The target is a PIN domain-containing protein from a Candidatus Woesearchaeota archaeon, and the sequence used may be just one domain of it. The site is mostly helical, with a short loop, and mixes hydrophobic and charged side chains. The binder is a 118-residue nanobody.

Target sequence: MYFFDTYALFELIKGNRQYDKYKGYALKVCVLNIAELYWGLIKDVGMEESDKWLQKYKFEIITIDYNLILSAVKFRYEHKKQDISLTDSIGYLLAKKYGLKFLTGDKEFENFPNVEFVK

Starting nanobody: QVQLVESGGGLVQPGGSLRLSCVASGFTDSNAWMNWFRQAPGKEREFVAGVTGSDSTTYYADSVKGRFTVSRDDAKNTVYLQMNSLKPEDTGVYYCKRIESYGKPGLWGQGTQVTVSS

Folding the sequences together gives this model.
């Protein structure tokens, strides 16, 4: 099972064939991934069409607790030279907490443990 | 390097039809997410219509639905915009845009002029 980072969500929606095998999995994400996806969709197709696109997909939203946020900030600080975003730090740690693989095409994660790297 | 070239624009009377083409070059066939935008003089670019990648879902701005149709020919790396029942307000430069990976800027074509006048 996979946690989909924003990169993975966008590539799946875009029709990247490297993501075809992941179309059968539940879209496990956090609310910040939804926020980033919506921002990107608004840029690409405008606000009205973006609303329709978001309603098209069923997301399984994993909640973020206080302690996870603190851990994500520490993780991000420890890796600050790699310029890892807070959203990706949260997603990576959520994946670890719930026994999911972190699905991403972001190069900064290619060699991290528990990562399914797909470009 | 991917490049996009639009063609098929021209001068047409109200009620007429045009078919625009957007040909992608510089890589093998991929089911790219492709959008059409247009820009009238003095106005900002606006979304017109598009088609997603692998499932080829089409979608349209309200102003063109029922009149315009997007299609694709993956063998030719081409996306089409069939424009029927054209109106003067459809006048503008039509651009195709390829949606890139998250975090990368999109790719635009050079545009093709469509003029609808009586």
């Amino acid at each position: 099972m996979y946690f989909f980072d924003t990169y993975a969500l966008f590539e799946l929606i875009k029709g990247n064939r490297q993501y075809d095998k992941y179309k059968g999995y539940a879209l496990k994400v956090c609310v910040l991934n939804i926020a980033e996806l919506y921002w990107g969709l608004i840029k690409d197709v405008g606000m009205e069409e973006s609303d329709k696109w978001l309603q098209k997909y069923k997301f399984e939203i994993i909640t973020i607790d206080y302690n996870l946020i603190l851990s994500a900030v520490k993780f991000r600080y420890e890796h600050k030279k790699q310029d890892i975003s807070l959203t990706d730090s949260i997603g990576y740690l959520l994946a670890k907490k719930y026994g999911l693989k972190f699905l991403t095409g972001d190069k900064e994660f290619e060699n991290f443990p528990n990562v399914e790297f797909v470009k | 390097q991917v490049q996009l070239v639009e063609s098929g624009g021209g001068l047409v009377q109200p009620g007429g039809s045009l078919r625009l083409s957007c040909v992608a070059s510089g890589f093998t066939d991929s089911n790219a997410w492709m959008n059409w935008f247009r820009q009238a003089p003095g106005k900002e670019r606006e979304f017109v219509a598009g088609v997603t990648g692998s499932d080829s879902t089409t979608y349209y701005a309200d102003s063109v639905k029922g009149r315009f149709t997007v299609s694709r020919d993956d063998a030719k790396n081409t996306v089409y915009l069939q424009m029927n029942s054209l109106k003067p307000e459809d006048t503008g430069v039509y651009y195709c845009k390829r949606i890139e990976s998250y975090g990368k800027p999109g790719l635009w074509g050079q545009g093709t002029q469509v003029t609808v006048s009586s």

Residues are numbered sequentially along each chain, not by an antibody scheme. All structures here are computed, and every effect comes from a computed assessment of the interface, not from a measurement. Each variant carries mutations in the nanobody and is compared with the parent sequence, the best design up to that point.

What does Ser101→Tyr do in CDR3? It is expected to reduce affinity. The serine only grazes target Tyr7, Glu11 and Lys14, and with tyrosine no reliable binding arrangement emerges. The ring may be too bulky here, but there are no new contacts to confirm this.

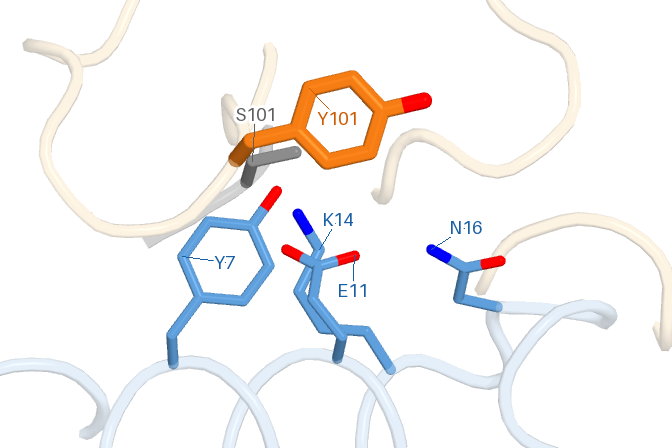
Ser101→Tyr near target Tyr7, Glu11, Lys14 and Asn16, with the old side chain gray, the new one orange and target residues blue. These views use one predicted model apiece and draw its polar contacts as dashes; the text follows the consensus of the predictions, so the two can differ.

How does Tyr102→Val, also in CDR3, fare? This variant is predicted to bind worse. The tyrosine lies against target Thr6, Tyr7 and Phe10, whereas the valine variant cannot be placed with confidence. A short, branched side chain probably cannot cover the same surface as the ring.

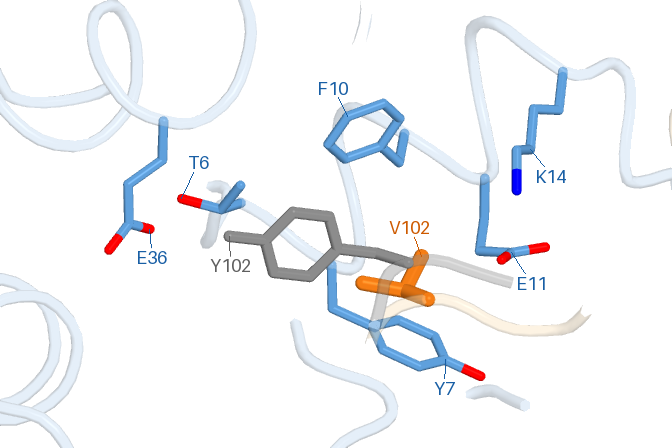
Tyr102→Val with target Thr6, Tyr7, Phe10, Glu11, Lys14 and Glu36.

What follows from Tyr59→Ser in CDR2? The mutation is predicted to stabilize the complex greatly, and the variant becomes the parent sequence. Tyrosine rests on target Val45, Glu49 and Trp53, while serine hydrogen-bonds to Glu49. Binder Ser54 also gains a backbone hydrogen bond with target Gly15, packing on Arg17 and a hydrogen bond to Asp20, although binder Asn35 loses its bond to the target Asp44 backbone. Removing the ring may let CDR2 settle more closely.

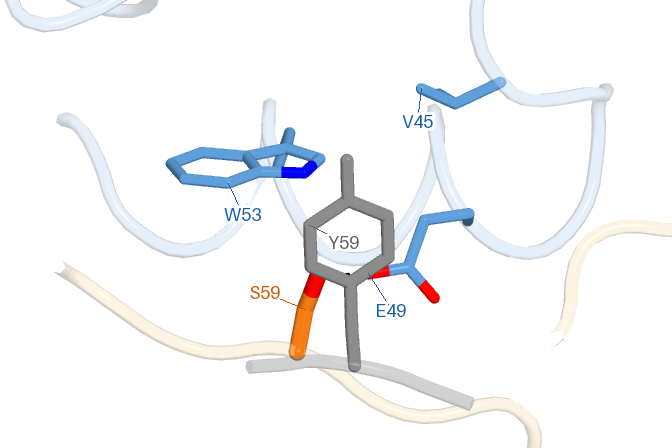
Tyr59→Ser with target Val45, Glu49 and Trp53.

What is the effect of Tyr102→Asn in CDR3? The result is expected to be a much weaker binder. In the current parent sequence, the tyrosine packs against target Thr6, Phe10, Glu36 and Gly40 and hydrogen-bonds to the Glu36 backbone. Asparagine keeps only the Phe10 contact. It can form hydrogen bonds, but apparently lacks the reach and flat surface needed here.

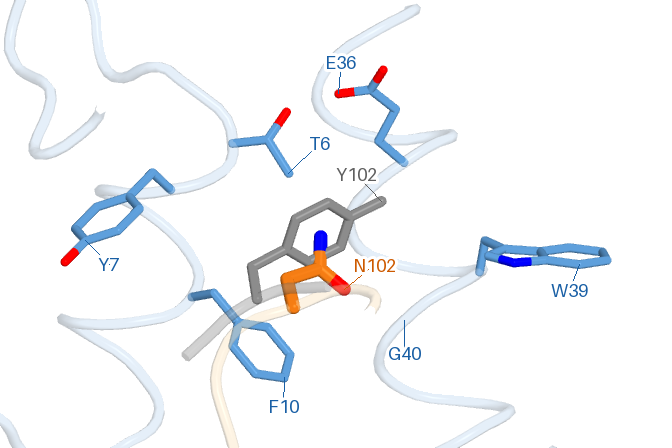
Tyr102→Asn with target Thr6, Tyr7, Phe10, Glu36, Trp39 and Gly40.

How does the complex respond to Gly53→Ala in CDR2? This mutation is expected to enhance affinity and is carried forward. Both residues make a backbone-to-backbone hydrogen bond with target Lys14, so the differences lie elsewhere. Binder Asn31 gains a backbone hydrogen bond to Lys14 and packs on target Asn16, binder Trp33 reaches target Phe10, and binder Lys65 no longer lies near the like-charged target Lys52. Alanine is less flexible than glycine and may steady the loop.

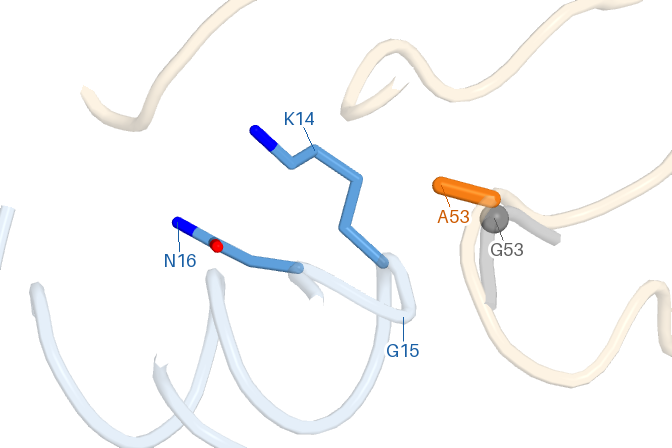
Gly53→Ala with target Lys14, Gly15 and Asn16.

What happens with Thr52→Ile + Ile99→Tyr, in CDR2 and CDR3? The pair is predicted to destabilize the complex severely. Thr52 sits against target Lys14 and Trp53, and Ile99 against target Phe10 and Asp44. With both replaced, there is no dependable model of the complex. Either larger side chain could crowd the interface, but their effects cannot be separated.

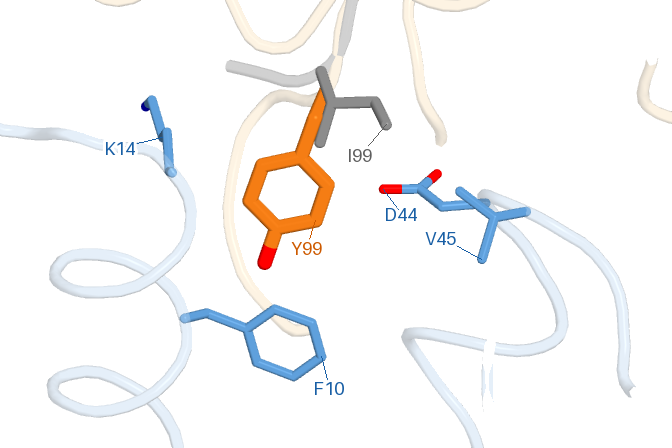
Ile99→Tyr with target Phe10, Lys14, Asp44 and Val45.

What comes of Ser30→Asn + Ser54→Asp, in CDR1 and CDR2? The variant is predicted to bind better and becomes the parent sequence. Ser30 only brushes target Arg17, and Asn30 has no lasting contact. Asp54 keeps the serine's backbone bond with target Gly15 and its packing on Arg17, and adds a backbone hydrogen bond to Arg17. It forms a salt bridge with target Lys23 as binder Asp55 loses one, but trades a hydrogen bond to target Asp20 for a nearby like charge. Binder Ala53 now packs on target Lys14, and binder Asn31 leaves target Asn16. The contacts point to Asp54, though neither mutation is tested alone.

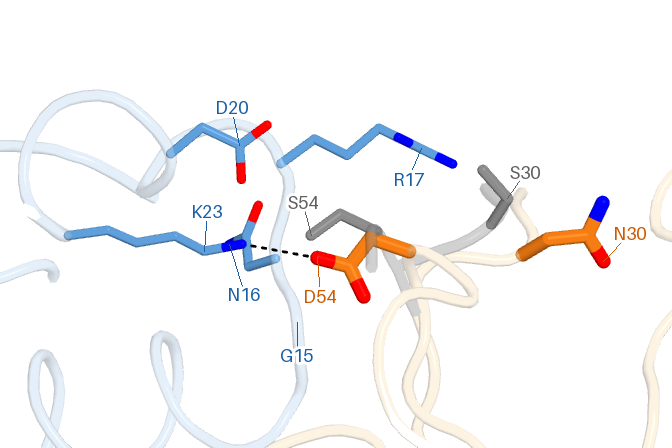
Ser54→Asp and Ser30→Asn with target Gly15, Asn16, Arg17, Asp20 and Lys23.

Where does Asn31→Glu + Tyr102→Arg, in CDR1 and CDR3, lead? Together they are expected to reduce affinity sharply. Glu31 forms a salt bridge with target Arg17 but lacks the asparagine's backbone bond to target Lys14. Arg102 gives up the tyrosine's packing and hydrogen bond, merely skimming target Tyr7 and Lys14. Binder Trp33 and Ile99 also come off target Phe10. The new salt bridge seems unable to offset these losses, though the blame cannot be divided.

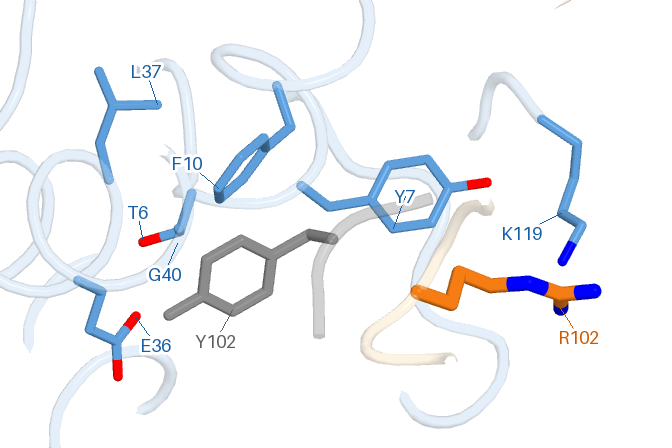
Tyr102→Arg with target Thr6, Tyr7, Phe10, Glu36, Leu37, Gly40 and Lys119.

What about Asn31→Tyr in CDR1? A much weaker binder is expected. The backbone hydrogen bond to target Lys14 gives way to a glancing contact. Binder Glu100 and Ala53 also lose their hold on Lys14, and Trp33 leaves target Phe10. There are gains, including a salt bridge from binder Lys97 to target Asp44, but the ring appears to disturb the fit around Lys14.

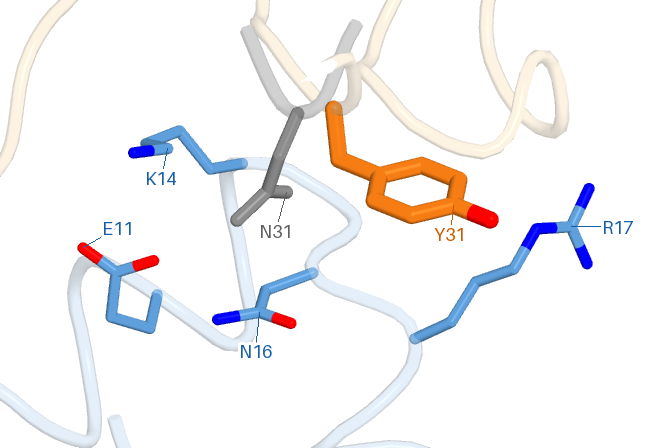
Asn31→Tyr with target Glu11, Lys14, Asn16 and Arg17.

What does Ala53→Gly do to CDR2 in this background? The reversal is predicted to destabilize the complex. Glycine keeps the backbone bond with target Lys14 but not the packing against it. The bond from binder Asn31 to Lys14 and the contact of binder Trp33 with target Phe10, both of which arrived with alanine, disappear. Although binder Lys97 and Ile99 gain contacts, this supports the idea that the methyl group helps organize its surroundings.

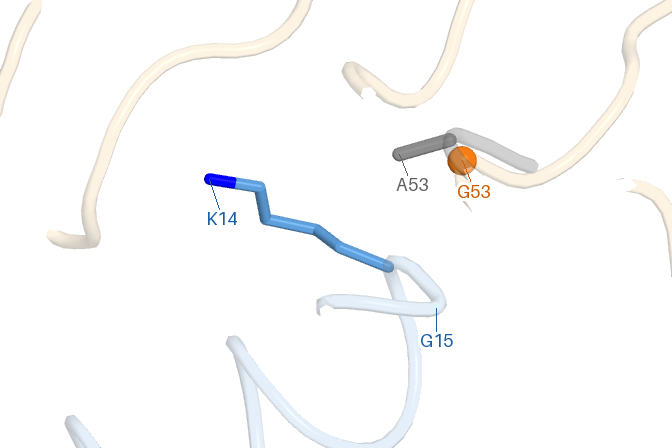
Ala53→Gly with target Lys14 and Gly15.

How does Asn31→Arg + Trp33→Gln in CDR1 turn out? This variant is predicted to bind far worse. Arg31 loses the backbone bond to target Lys14 and puts a positive charge near target Arg17. Trp33 spans target Phe10, Ile13, Lys14, Leu41, Val45 and Trp53, of which glutamine retains only Lys14. Binder Phe37 and Thr52 lose packing too. Both charge repulsion and lost hydrophobic surface could contribute.

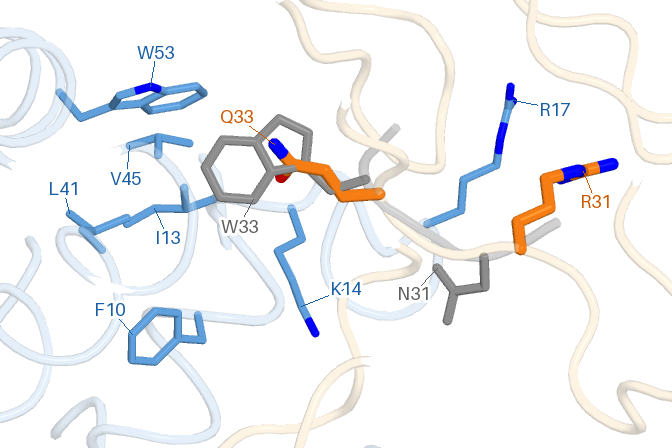
Trp33→Gln and Asn31→Arg with target Phe10, Ile13, Lys14, Arg17, Leu41, Val45 and Trp53.

What results from Tyr102→Lys in CDR3? It is expected to reduce affinity. Lysine still packs on target Thr6 and Phe10, presumably through its hydrocarbon stem, but misses Glu36 and Gly40 and the hydrogen bond to the Glu36 backbone. A long, flexible chain seems only a partial substitute for the ring and its hydroxyl.

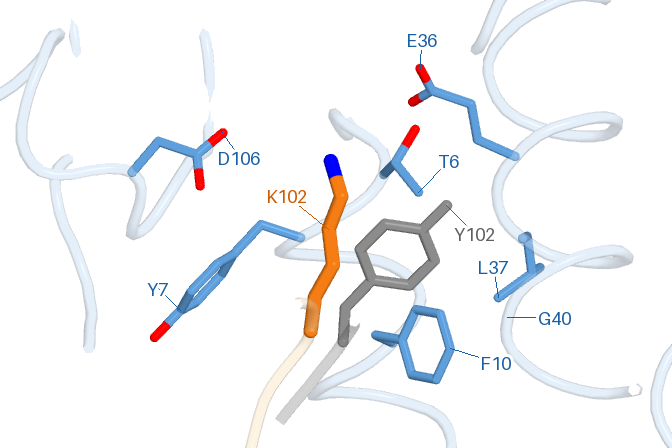
Tyr102→Lys with target Thr6, Tyr7, Phe10, Glu36, Leu37, Gly40 and Asp106.

What is the outcome of Ser56→Gly in CDR2? The complex is predicted to be strongly destabilized. Serine hardly touches target Lys23 and glycine makes no steady contact, so direct interactions explain little. However, binder Asp54 loses its salt bridge with Lys23 and its backbone bond to target Arg17, and binder Ala53 stops packing on target Lys14. Glycine may loosen the loop that positions them.

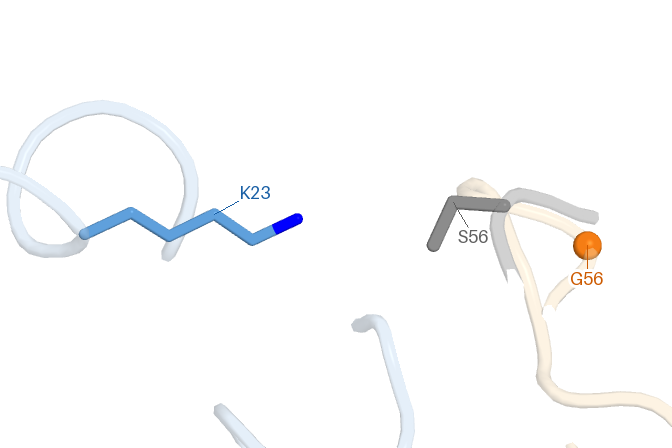
Ser56→Gly with target Lys23.

How does Trp33→Leu in CDR1 compare? The variant is expected to be a weaker binder. Leucine still meets target Phe10, Lys14 and Trp53, but not Ile13, Leu41 or Val45. Binder Thr52 and Thr57 slip off Trp53, and Ser59 loses its bond to target Glu49. Being hydrophobic is apparently not enough, and the patch seems to need the breadth of tryptophan.

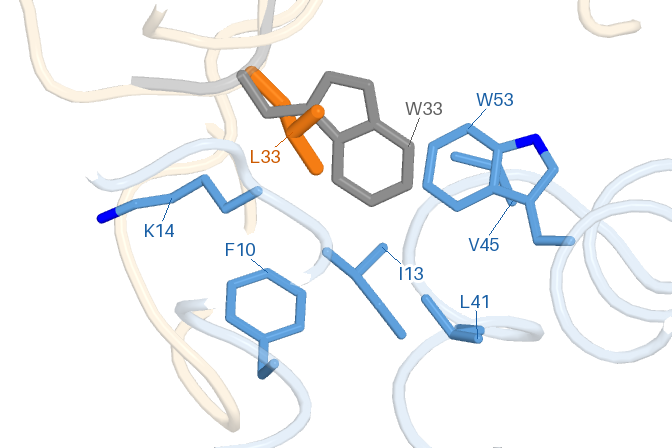
Trp33→Leu with target Phe10, Ile13, Lys14, Leu41, Val45 and Trp53.

What does Asp54→Phe bring to CDR2? Predicted affinity is essentially unchanged, and the parent sequence stays. Phenylalanine gives up the aspartate's hydrogen bonds and salt bridge and instead packs on target Asn16 and Arg17. The repulsion from target Asp20 goes, and binder Asp55 resumes its salt bridge with target Lys23, while binder Trp33 and Ala53 lose packing on target Lys14. These gains and losses may roughly cancel.

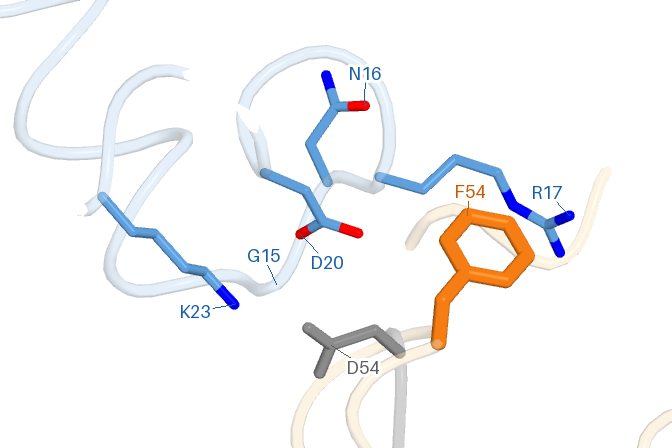
Asp54→Phe with target Gly15, Asn16, Arg17, Asp20 and Lys23.

What happens with Lys97→Trp at the base of CDR3? A large drop in affinity is expected. The lysine hydrogen-bonds to the backbone of target Asp44, and the tryptophan variant yields no trustworthy bound structure. A rigid, uncharged ring plausibly fits poorly where a slender, positive side chain approaches an acidic residue.

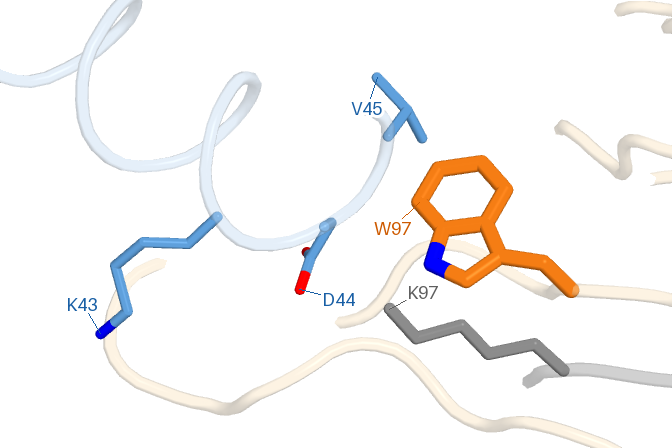
Lys97→Trp with target Lys43, Asp44 and Val45.

What is the effect of Glu100→His in CDR3? The variant is predicted to bind about as well as the parent sequence and is not carried forward. Both residues hydrogen-bond to target Lys14 through their backbone, which may explain the tolerance. Binder Trp33 loses contact with target Phe10, and binder Tyr102 with target Gly40, at no evident cost.

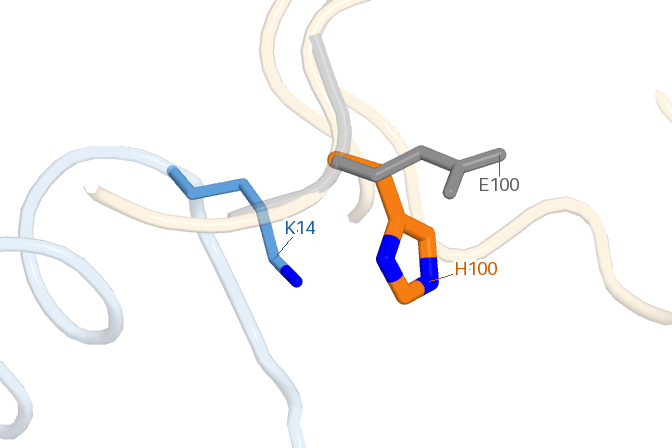
Glu100→His with target Lys14.

How does Asp54→Leu in CDR2 fare? It is predicted to bind much worse. Leucine keeps the backbone bond with target Gly15 and packs on Gly15, Arg17 and Asp20, but lacks the Lys23 salt bridge and the backbone bond to Arg17. Binder Ala53 and Thr57 lose packing, while Asn31 gains contacts with target Asn16 and Arg17. Since phenylalanine is tolerated, losing the charge cannot be the whole explanation. Unlike that variant, this one gains no replacement salt bridge from binder Asp55, which may matter.

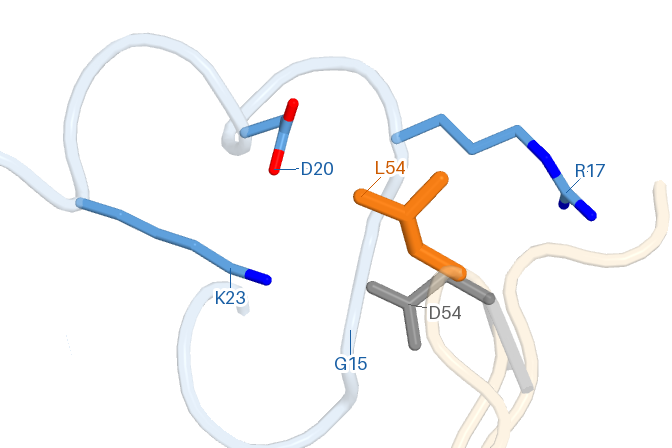
Asp54→Leu with target Gly15, Arg17, Asp20 and Lys23.

What follows from Ala53→Glu + Ser101→Leu, in CDR2 and CDR3? The combination is expected to reduce affinity greatly. Glu53 keeps the contacts with target Lys14 and adds Gly15, but brings a negative charge close to target Glu11. Leu101, like serine, makes only faint contact. Hydrogen bonds from binder Asn31, Tyr60 and Tyr102 are lost. Repulsion is a plausible cause, but neither mutation is isolated.

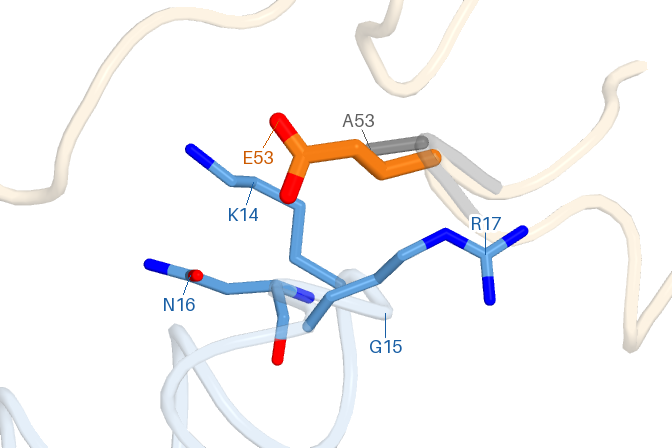
Ala53→Glu with target Lys14, Gly15, Asn16 and Arg17.

The best design overall carries Ser30→Asn + Gly53→Ala + Ser54→Asp + Tyr59→Ser. It is predicted to bind far better than the starting nanobody, and its interface is modelled with confidence.

Final nanobody: QVQLVESGGGLVQPGGSLRLSCVASGFTDNNAWMNWFRQAPGKEREFVAGVTADDSTTSYADSVKGRFTVSRDDAKNTVYLQMNSLKPEDTGVYYCKRIESYGKPGLWGQGTQVTVSS

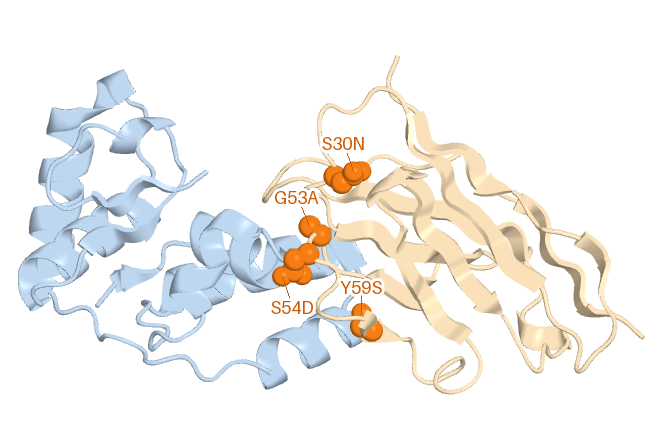
The whole final complex, with the target pale blue, the binder pale orange and the side chains that differ from the start as orange spheres.

For this target, the predictions favor large aromatic side chains at two binder positions. Trp33 covers the hydrophobic patch of target Phe10, Ile13, Leu41, Val45 and Trp53, while Tyr102 lies across target Thr6, Phe10, Glu36 and Gly40 and bonds to the Glu36 backbone. Target Lys14 is a hub for hydrogen bonds from the backbones of binder Asn31, Ala53 and Glu100, and binder Lys97 supplies a slender polar link to target Asp44.

In CDR2, the predictions favor compact residues: alanine at 53, serine at 56, and serine at 59 facing target Glu49. Binder position 54 suits aspartate, which reaches target Lys23, or about equally phenylalanine, but not leucine.

The predictions argue against non-aromatic replacements at binder positions 33 and 102, glycine at 53 or 56, and bulky rings at 31, 59, 97 or 101. Placing like charges beside target Glu11 or Arg17 and enlarging binder positions 52 and 99 also look unfavorable, though that evidence comes only from paired mutations.